The binder covers a patch of a DUF2513 domain-containing protein from Chloroflexota, where helices carrying both hydrophobic and charged side chains lie beside a partly acidic loop. It is a nanobody of 126 residues, with three variable loops called CDR1, CDR2 and CDR3.

Target sequence: MKRYMALILEILRFTERQCGDEHMIQPPEIDGYTPRQVHYHVGLCGEAGYLHVQASSKRGEFFIQSLTWQGHEELDKHRNGARS

Starting binder: QVQLVESGGGLVQPGGSLRLSCAASGSTSDLYLRGWYRQAPGKQRELVAHIFVNGETNYADSVKGRFTISRDNAKNTVYLQMNSLKPEDTAVYYCNERELGLPRSIGGLPSEDQSWGQGTQVTVSS

This is the structural model for those sequences.
């Protein structure tokens, strides 16, 4: 399954928007990607150290716990767009 | 808020080409993506293509290999090059910009956290 960096950024920013008391966050639905692609990328975020994740009882599915320091840094690399 | 102005639509024969432009003005506070959606009569809006702030692109299966989305950061403009046009590509094409990480899909949701252009008609007919 192909890695899309855009999907990584969607998942990280989604997690950053969550209010701080949640620790079993359902991965989002994202236009242009299947639920399998989204869960695969949540797993990659865990492997990369960008998120704390929890594997579900269903194979290849994850819940999101929190954004790590490294996940914040990865998001911040992309915030310097020409208009922002 | 971001304001979006589309141009480049029109009438074209099957097999023809069009290039759509979407110029943006105003400001956003965060990471964003720009995309093209289309709506045929009696159907819901569907994603055609989007381009992320890092330049990565994604396309609907129905347009892969025929359409190309691109961006000119200096002009704050996104383009959709549409080649090998078919009658089923007939629709109103809308430019969209939204912030990353929103929890719901765009197609059936309130548009308070996103910006839409007014649309440009593309008609592919003999």
């Amino acid at each position: 399954m192909k890695r899309y960096m855009a999907l990584i950024l969607e998942i990280l920013r989604f997690t950053e928007r969550q209010c701080g008391d949640e620790h079993m966050i359902q991965p989002p639905e994202i236009d242009g990607y299947t639920p399998r692609q989204v869960h695969y990328h949540v797993g990659l975020c865990g492997e990369a150290g960008y998120l704390h994740v929890q594997a579900s009882s269903k194979r290849g599915e994850f819940f999101i716990q929190s954004l790590t320091w490294q996940g914040h840094e990865e998001l911040d690399k992309h915030r310097n767009g020409a208009r922002s | 808020q971001v304001q979006l102005v589309e141009s480049g639509g029109g009438l074209v024969q099957p097999g023809g080409s069009l290039r759509l432009s979407c110029a943006a003005s105003g400001s956003t506070s965060d990471l964003y993506l720009r995309g093209w959606y289309r709506q045929a009569p009696g159907k819901q809006r569907e994603l055609v293509a989007h381009i992320f702030v890092n330049g990565e692109t994604n396309y609907a299966d129905s347009v892969k290999g025929r359409f190309t989305i691109s961006r000119d950061n200096a002009k704050n403009t996104v383009y959709l090059q549409m080649n090998s046009l078919k009658p089923e590509d007939t629709a109103v094409y809308y430019c969209n910009e939204r912030e990353l990480g929103l929890p719901r899909s765009i197609g059936g949701l309130p548009s308070e956290d996103q910006s839409w252009g007014q649309g440009t008609q593309v008609t592919v007919s003999s």

At the outset, CDR1 meets target R13, H78 and R79, while CDR2 lies against target Y4, M5 and A6 and reaches the loop at target G32 and Y33. CDR3 follows the helix bearing target L9, E10, R13, F14 and R17.

All structures and binding changes here are computed by a model, not measured. Each step mutates the incumbent, the best design so far. Target residues are always marked as such, and all others belong to the binder.

## Step 1: L33I/L100R/R104Q

Here L33I/L100R/R104Q sharply lowers predicted binding. In the incumbent, L100 of CDR3 rests against target L9, E10 and R13, whereas L33 and R104 only graze the surface. The variant cannot be placed reliably, so its contacts are unknown. Arginine at 100 would bring positive charge near target R13, a plausible problem, though the three mutations cannot be separated. The starting design stays.

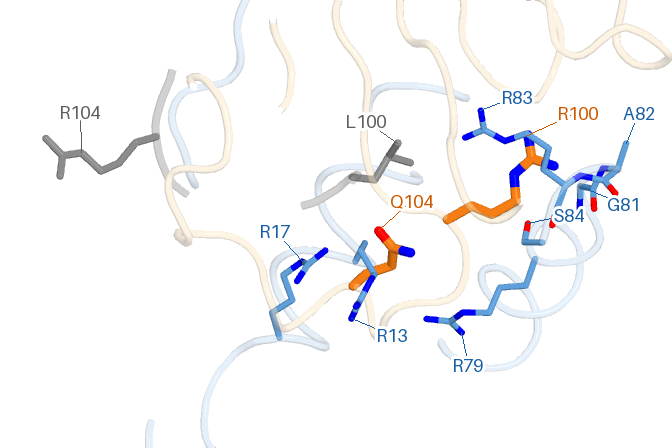
L100R and R104Q overlaid on the earlier pose, with old side chains gray, new ones orange and target residues, including R13, R17 and R79, blue. Only one of the repeated predictions is pictured each time, with dashes for its possible hydrogen bonds; a bond that most other predictions lack is treated as absent in the text.

## Step 2: D30G/D113Y

With D30G/D113Y, the binder is predicted to hold the target more avidly. D30 in CDR1 gives up salt bridges to target R13 and R79, and the glycine makes no lasting contact. Neither does position 113 in CDR3, before or after. The contacts do not explain the gain, but they suggest that a salt bridge can be dispensable. Both mutations carry forward.

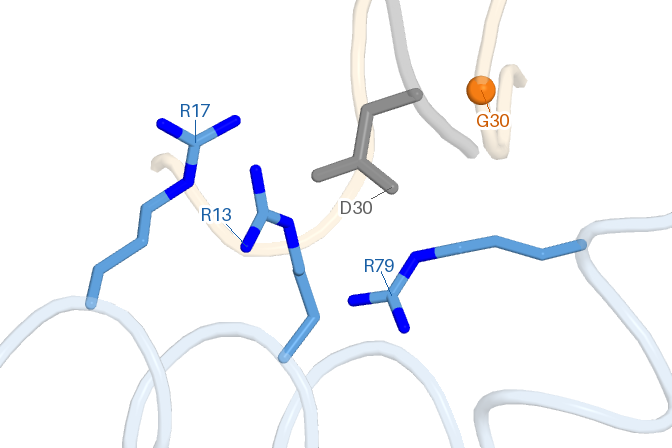
D30G with target R13, R17 and R79.

## Step 3: L100Q/G101I/R104K

The set L100Q/G101I/R104K falls far short of the incumbent in predicted binding. L100 had been nestled against target L9 and E10, and the G101 backbone hydrogen-bonded to target E10. No dependable pose emerges afterward. Glutamine may be too polar for the leucine's place, and branched isoleucine may restrict a backbone that glycine leaves free. The set is dropped.

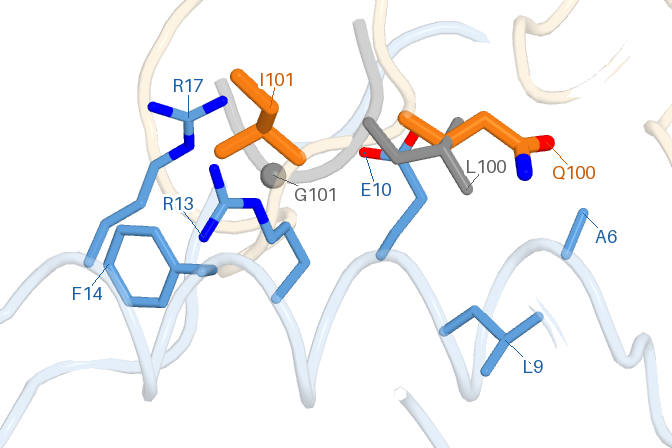
L100Q and G101I overlaid on the earlier pose, with target L9, E10 and R13.

## Step 4: T28I/T57S/L102I/L109V

Predicted affinity for T28I/T57S/L102I/L109V is improved. I28 in CDR1 gains a contact with target R83, and I102 in CDR3 settles against target R17, which leucine only brushed. Both may exploit the hydrocarbon stem of arginine. S57 hardly reaches the target and V109 has no stable contact.

Elsewhere, R104 engages the acidic loop, forming a salt bridge and a backbone hydrogen bond with target E29 and leaning on target D31, although E99 loses its salt bridge to target R17. All four mutations join the incumbent.

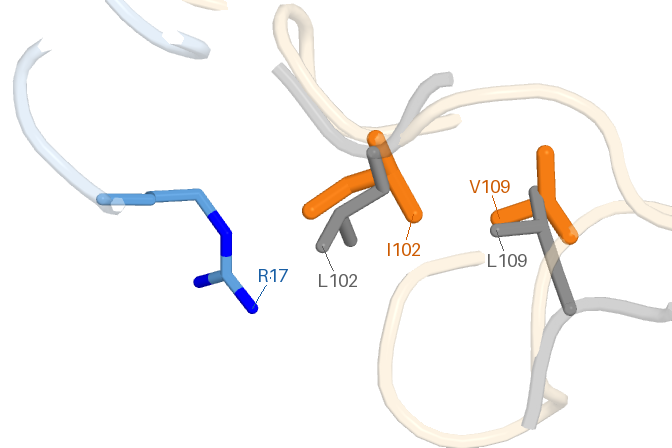
L102I and L109V with target R17.

## Step 5: S29N/R34S/N58D/L100F

When S29N/R34S/N58D/L100F enters the incumbent, modelled binding declines steeply. Removing R34 might ease repulsion from nearby target R83, yet the variant finds no convincing pose. Phenylalanine may be too bulky where L100 meets target L9 and E10. Aspartate also lacks the amide donor that N58 probably offers the backbone of target G32. None of the four is kept.

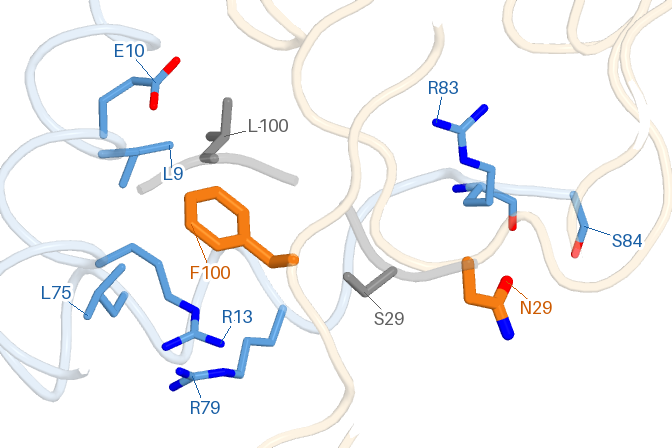
L100F and S29N overlaid on the earlier pose, with target L9, E10, R79 and R83.

## Step 6: L33I/I106P

Once L33I/I106P is introduced, the nanobody becomes a tighter binder in the prediction. Position 33 in CDR1 skims target A6 and E10 as before, and position 106 in CDR3 still has no lasting contact. E99 recovers its salt bridge to target R17, while Y113 loses a hydrogen bond to that residue. The benefit may be indirect, perhaps through proline stiffening CDR3. Both mutations are kept, which suggests that L33I was not the main trouble in step 1.

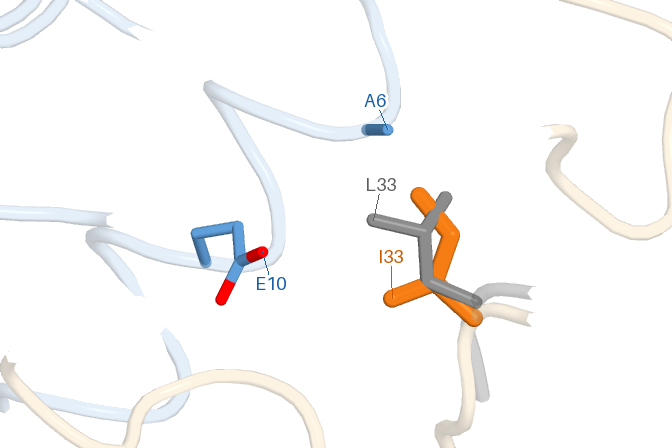
L33I with target A6 and E10.

## Step 7: V53I/I102Q

Here V53I/I102Q lowers computed binding. I102 lay against target R17, but glutamine makes only glancing contact, and R104 loses its backbone hydrogen bond to target E29. In CDR2, position 53 gives up a faint touch on target A82. A less settled CDR3 could account for the decline, and the incumbent stands.

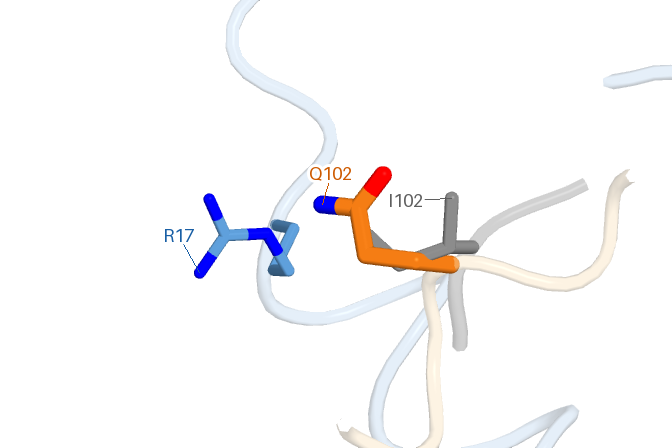
I102Q with target R17.

## Step 8: E97N/P103I/R104D

With E97N/P103I/R104D, the binder is expected to grip the target far less avidly. N97 loses the salt bridge that glutamate made to target R83. Position 103 leaves the ring of target F14 for target E10 and P28. D104 abandons both the backbone bond to target E29 and the salt bridge to target D31, as might be expected of an acid facing other acids. These CDR3 mutations are discarded.

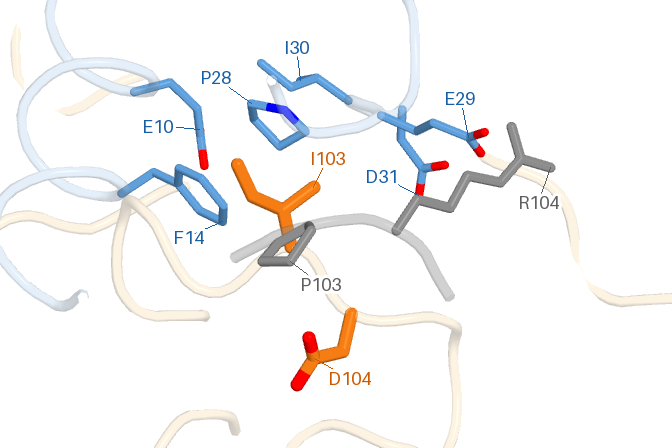
P103I and R104D with target E10, F14, P28, E29 and D31.

## Step 9: I28Y/L31K/Y32S

Against the incumbent, I28Y/L31K/Y32S is predicted to underperform by a wide margin. In CDR1, L31 had been tucked against target R13, H78 and R79, with Y32 lying on target R83 and I28 just reaching it. The variant has no trustworthy pose. Lysine would face a basic patch and serine cannot replace an aromatic surface, so either could contribute. The incumbent is unchanged.

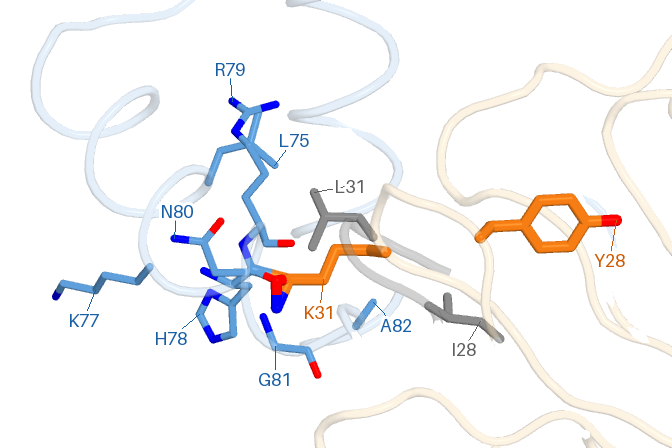
L31K and I28Y with target L75, H78, R79 and A82.

## Step 10: L31I/Y32R/F52I/Y113L

Computed affinity for L31I/Y32R/F52I/Y113L is severely compromised. I31 keeps target H78 and R79 but loses target R13. R32 no longer contacts target R83, possibly because like charges repel. In CDR2, I52 reaches target A6 but not target L9, whereas the phenylalanine ring spanned both. L113 loses a marginal contact with target R17. Thinner packing appears to outweigh a new salt bridge from E99 to target R13, and the set is rejected.

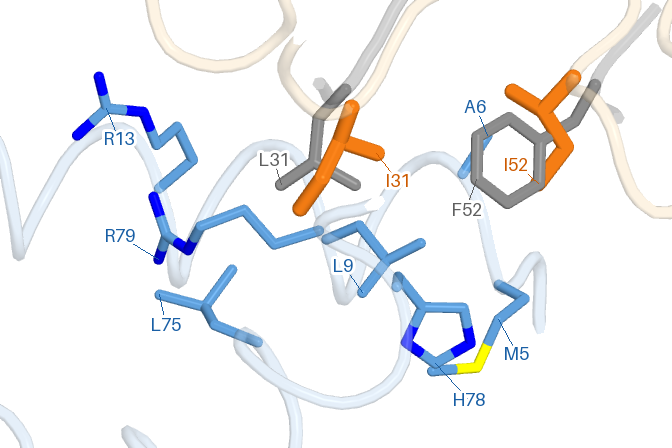
L31I and F52I with target A6, L9, R13, H78 and R79.

## Step 11: G30K/L100R

When G30K/L100R is made in the incumbent, predicted binding falls heavily. G30 sat at the edge of target R79 and R83, and L100 covered target L9 and E10. The new contacts cannot be assigned with confidence, but both mutations add bulk and positive charge near an arginine-rich surface. Arginine, glutamine and phenylalanine at 100 have each accompanied large losses, which points to a need for leucine's shape and hydrophobicity without isolating it. Neither mutation stays.

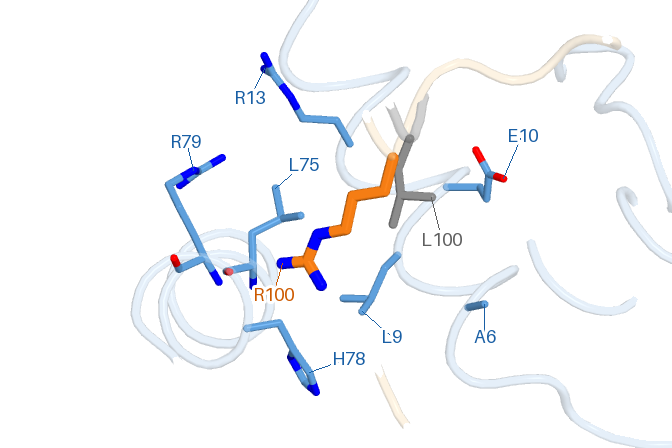
L100R overlaid on the earlier pose, with target L9, E10, R13 and R79.

## Step 12: L31E/Y32Q

Once L31E/Y32Q is in place, the nanobody is modelled as a much weaker binder. E31 forms a salt bridge with target R13 but surrenders the leucine's packing against target H78 and R79. Q32 loses target R83, and L100 shifts from target L9 to target R13. Complementary charge apparently does not repay the lost nonpolar contact, so the incumbent remains.

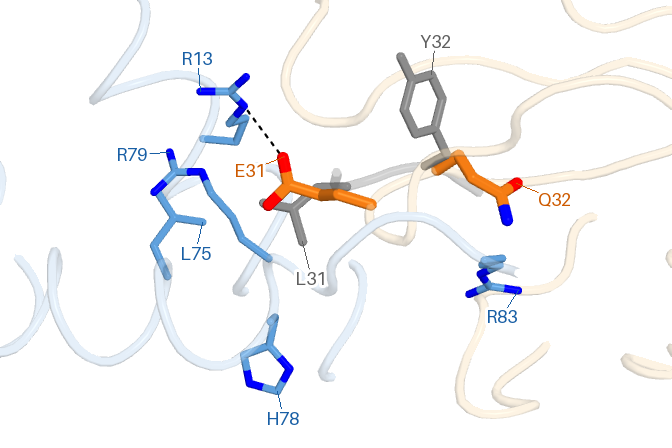
L31E and Y32Q with target R13, H78, R79 and R83.

## Step 13: V53P/I102L

Here V53P/I102L reduces predicted binding. The restored L102 lies against target R17 as isoleucine did, and position 53 trades one faint contact for another. Some packing is gained elsewhere, but framework Y37 loses its hydrogen bond to target D31, and H50 in CDR2 lets go of target Y33. Proline may reshape CDR2 and loosen the hold on that target loop. The pair is set aside.

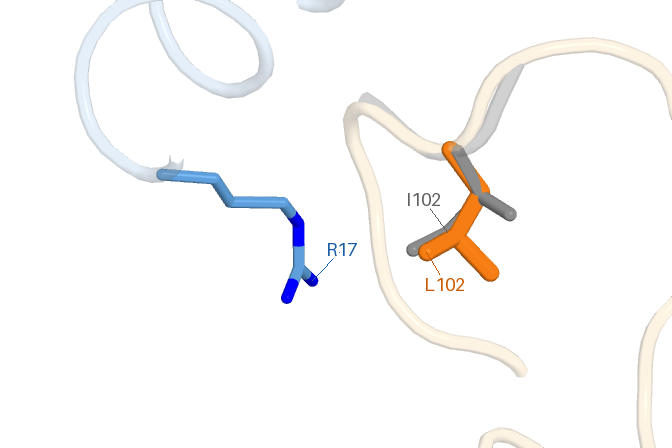
I102L with target R17.

## Step 14: N58A/S111D/Q114G

With N58A/S111D/Q114G, the binder is expected to engage the target more avidly. N58 in CDR2 hydrogen-bonded to target Y4 and the backbone of target G32, whereas alanine simply fits against that glycine. Those bonds therefore seem dispensable, and any harm from N58D in step 5 more likely came from its charge.

Positions 111 and 114 make no stable contact in either form. However, E99 gains a salt bridge to target R13 and Y113 a hydrogen bond to target D31, while I102 eases off target R17. No single mutation can take the credit, and all three carry forward.

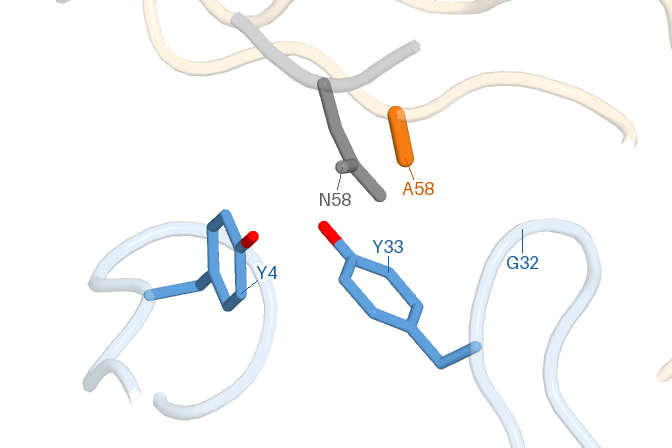
N58A with target Y4, G32 and Y33.

## Step 15: I28Q/H50M/E56L/R104N

The set I28Q/H50M/E56L/R104N trails far behind the incumbent in computed binding. I28 was peripheral, but H50 hydrogen-bonded to target Y33, E56 bonded to the backbone of target M5 and A6, and R104 paired with target E29 and D31. No reliable pose is found. Leucine's side chain cannot accept hydrogen bonds, methionine is a poor partner for them and asparagine has no charge, so several anchors probably go at once. The incumbent holds.

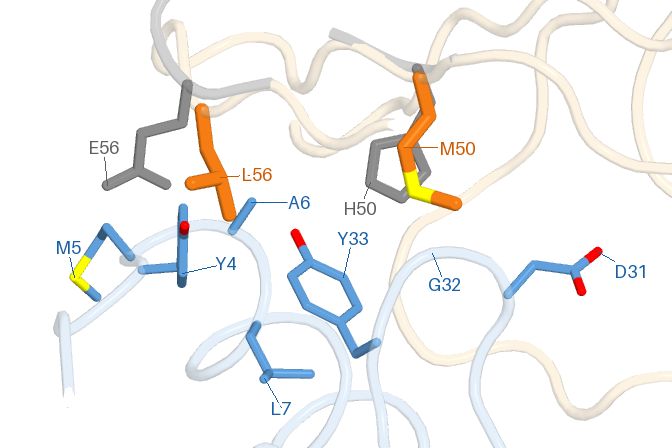
E56L and H50M overlaid on the earlier pose, with target Y4, M5, A6 and Y33.

## Step 16: G30A/E56L/I102Q/P103Y

Predicted affinity for G30A/E56L/I102Q/P103Y is greatly compromised. G30 and I102 made only light contact, while P103 sat against target F14. The variant's placement is uncertain. E56L again removes a carboxylate suited to the exposed backbone amides at the start of a target helix, and tyrosine may not fit where proline did. The set is not adopted.

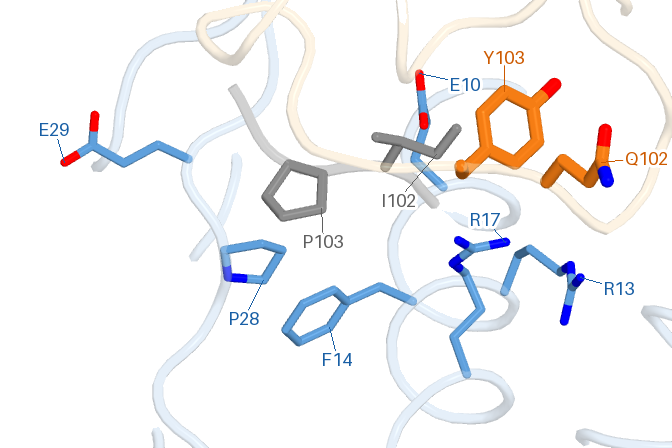
P103Y and I102Q overlaid on the earlier pose, with target E10, F14, R17 and P28.

## The resulting design

The best design is the incumbent from step 14, which combines the mutations of steps 2, 4, 6 and 14. It has a confidently modelled interface and is predicted to bind far better than the starting nanobody.

Final binder: QVQLVESGGGLVQPGGSLRLSCAASGSISGLYIRGWYRQAPGKQRELVAHIFVNGESAYADSVKGRFTISRDNAKNTVYLQMNSLKPEDTAVYYCNERELGIPRSPGGVPDEYGSWGQGTQVTVSS

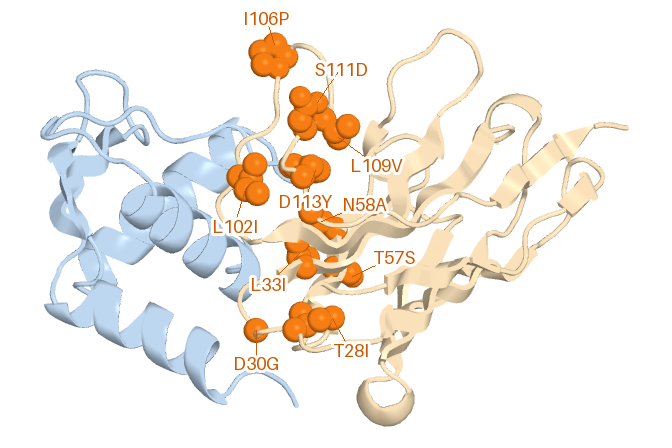
The whole final complex, with the target pale blue, the binder pale orange and side chains that differ from the start as orange spheres.

## What this target wants

Because mutations always came in groups, preferences at single positions are inferences. On the helices, the predictions favor well-fitted hydrophobic side chains: L100 on target L9 and E10, L31 on target L75, H78 and R79, aromatic F52 across target A6 and L9, and compact P103 on target F14.

Around these, they favor matched charges and hydrogen bonds. Acidic E97 faces target R83, and E99 faces target R13 and R17. Basic R98 pairs with target E10, and R104 with target E29 and D31. E56 accepts bonds from the backbone of target M5 and A6, H50 bonds to target Y33, and Y37 and Y113 bond to target D31. Small residues appear to suit positions 30, 58 and 101.

The predictions disfavor positive charge at 30, 31, 32 or 100, an acid at 104, leucine at 56, and trading a fitted hydrophobic contact for a salt bridge. The modelled gains come from mutations at the rim of the interface or outside it, with the central anchors left in place.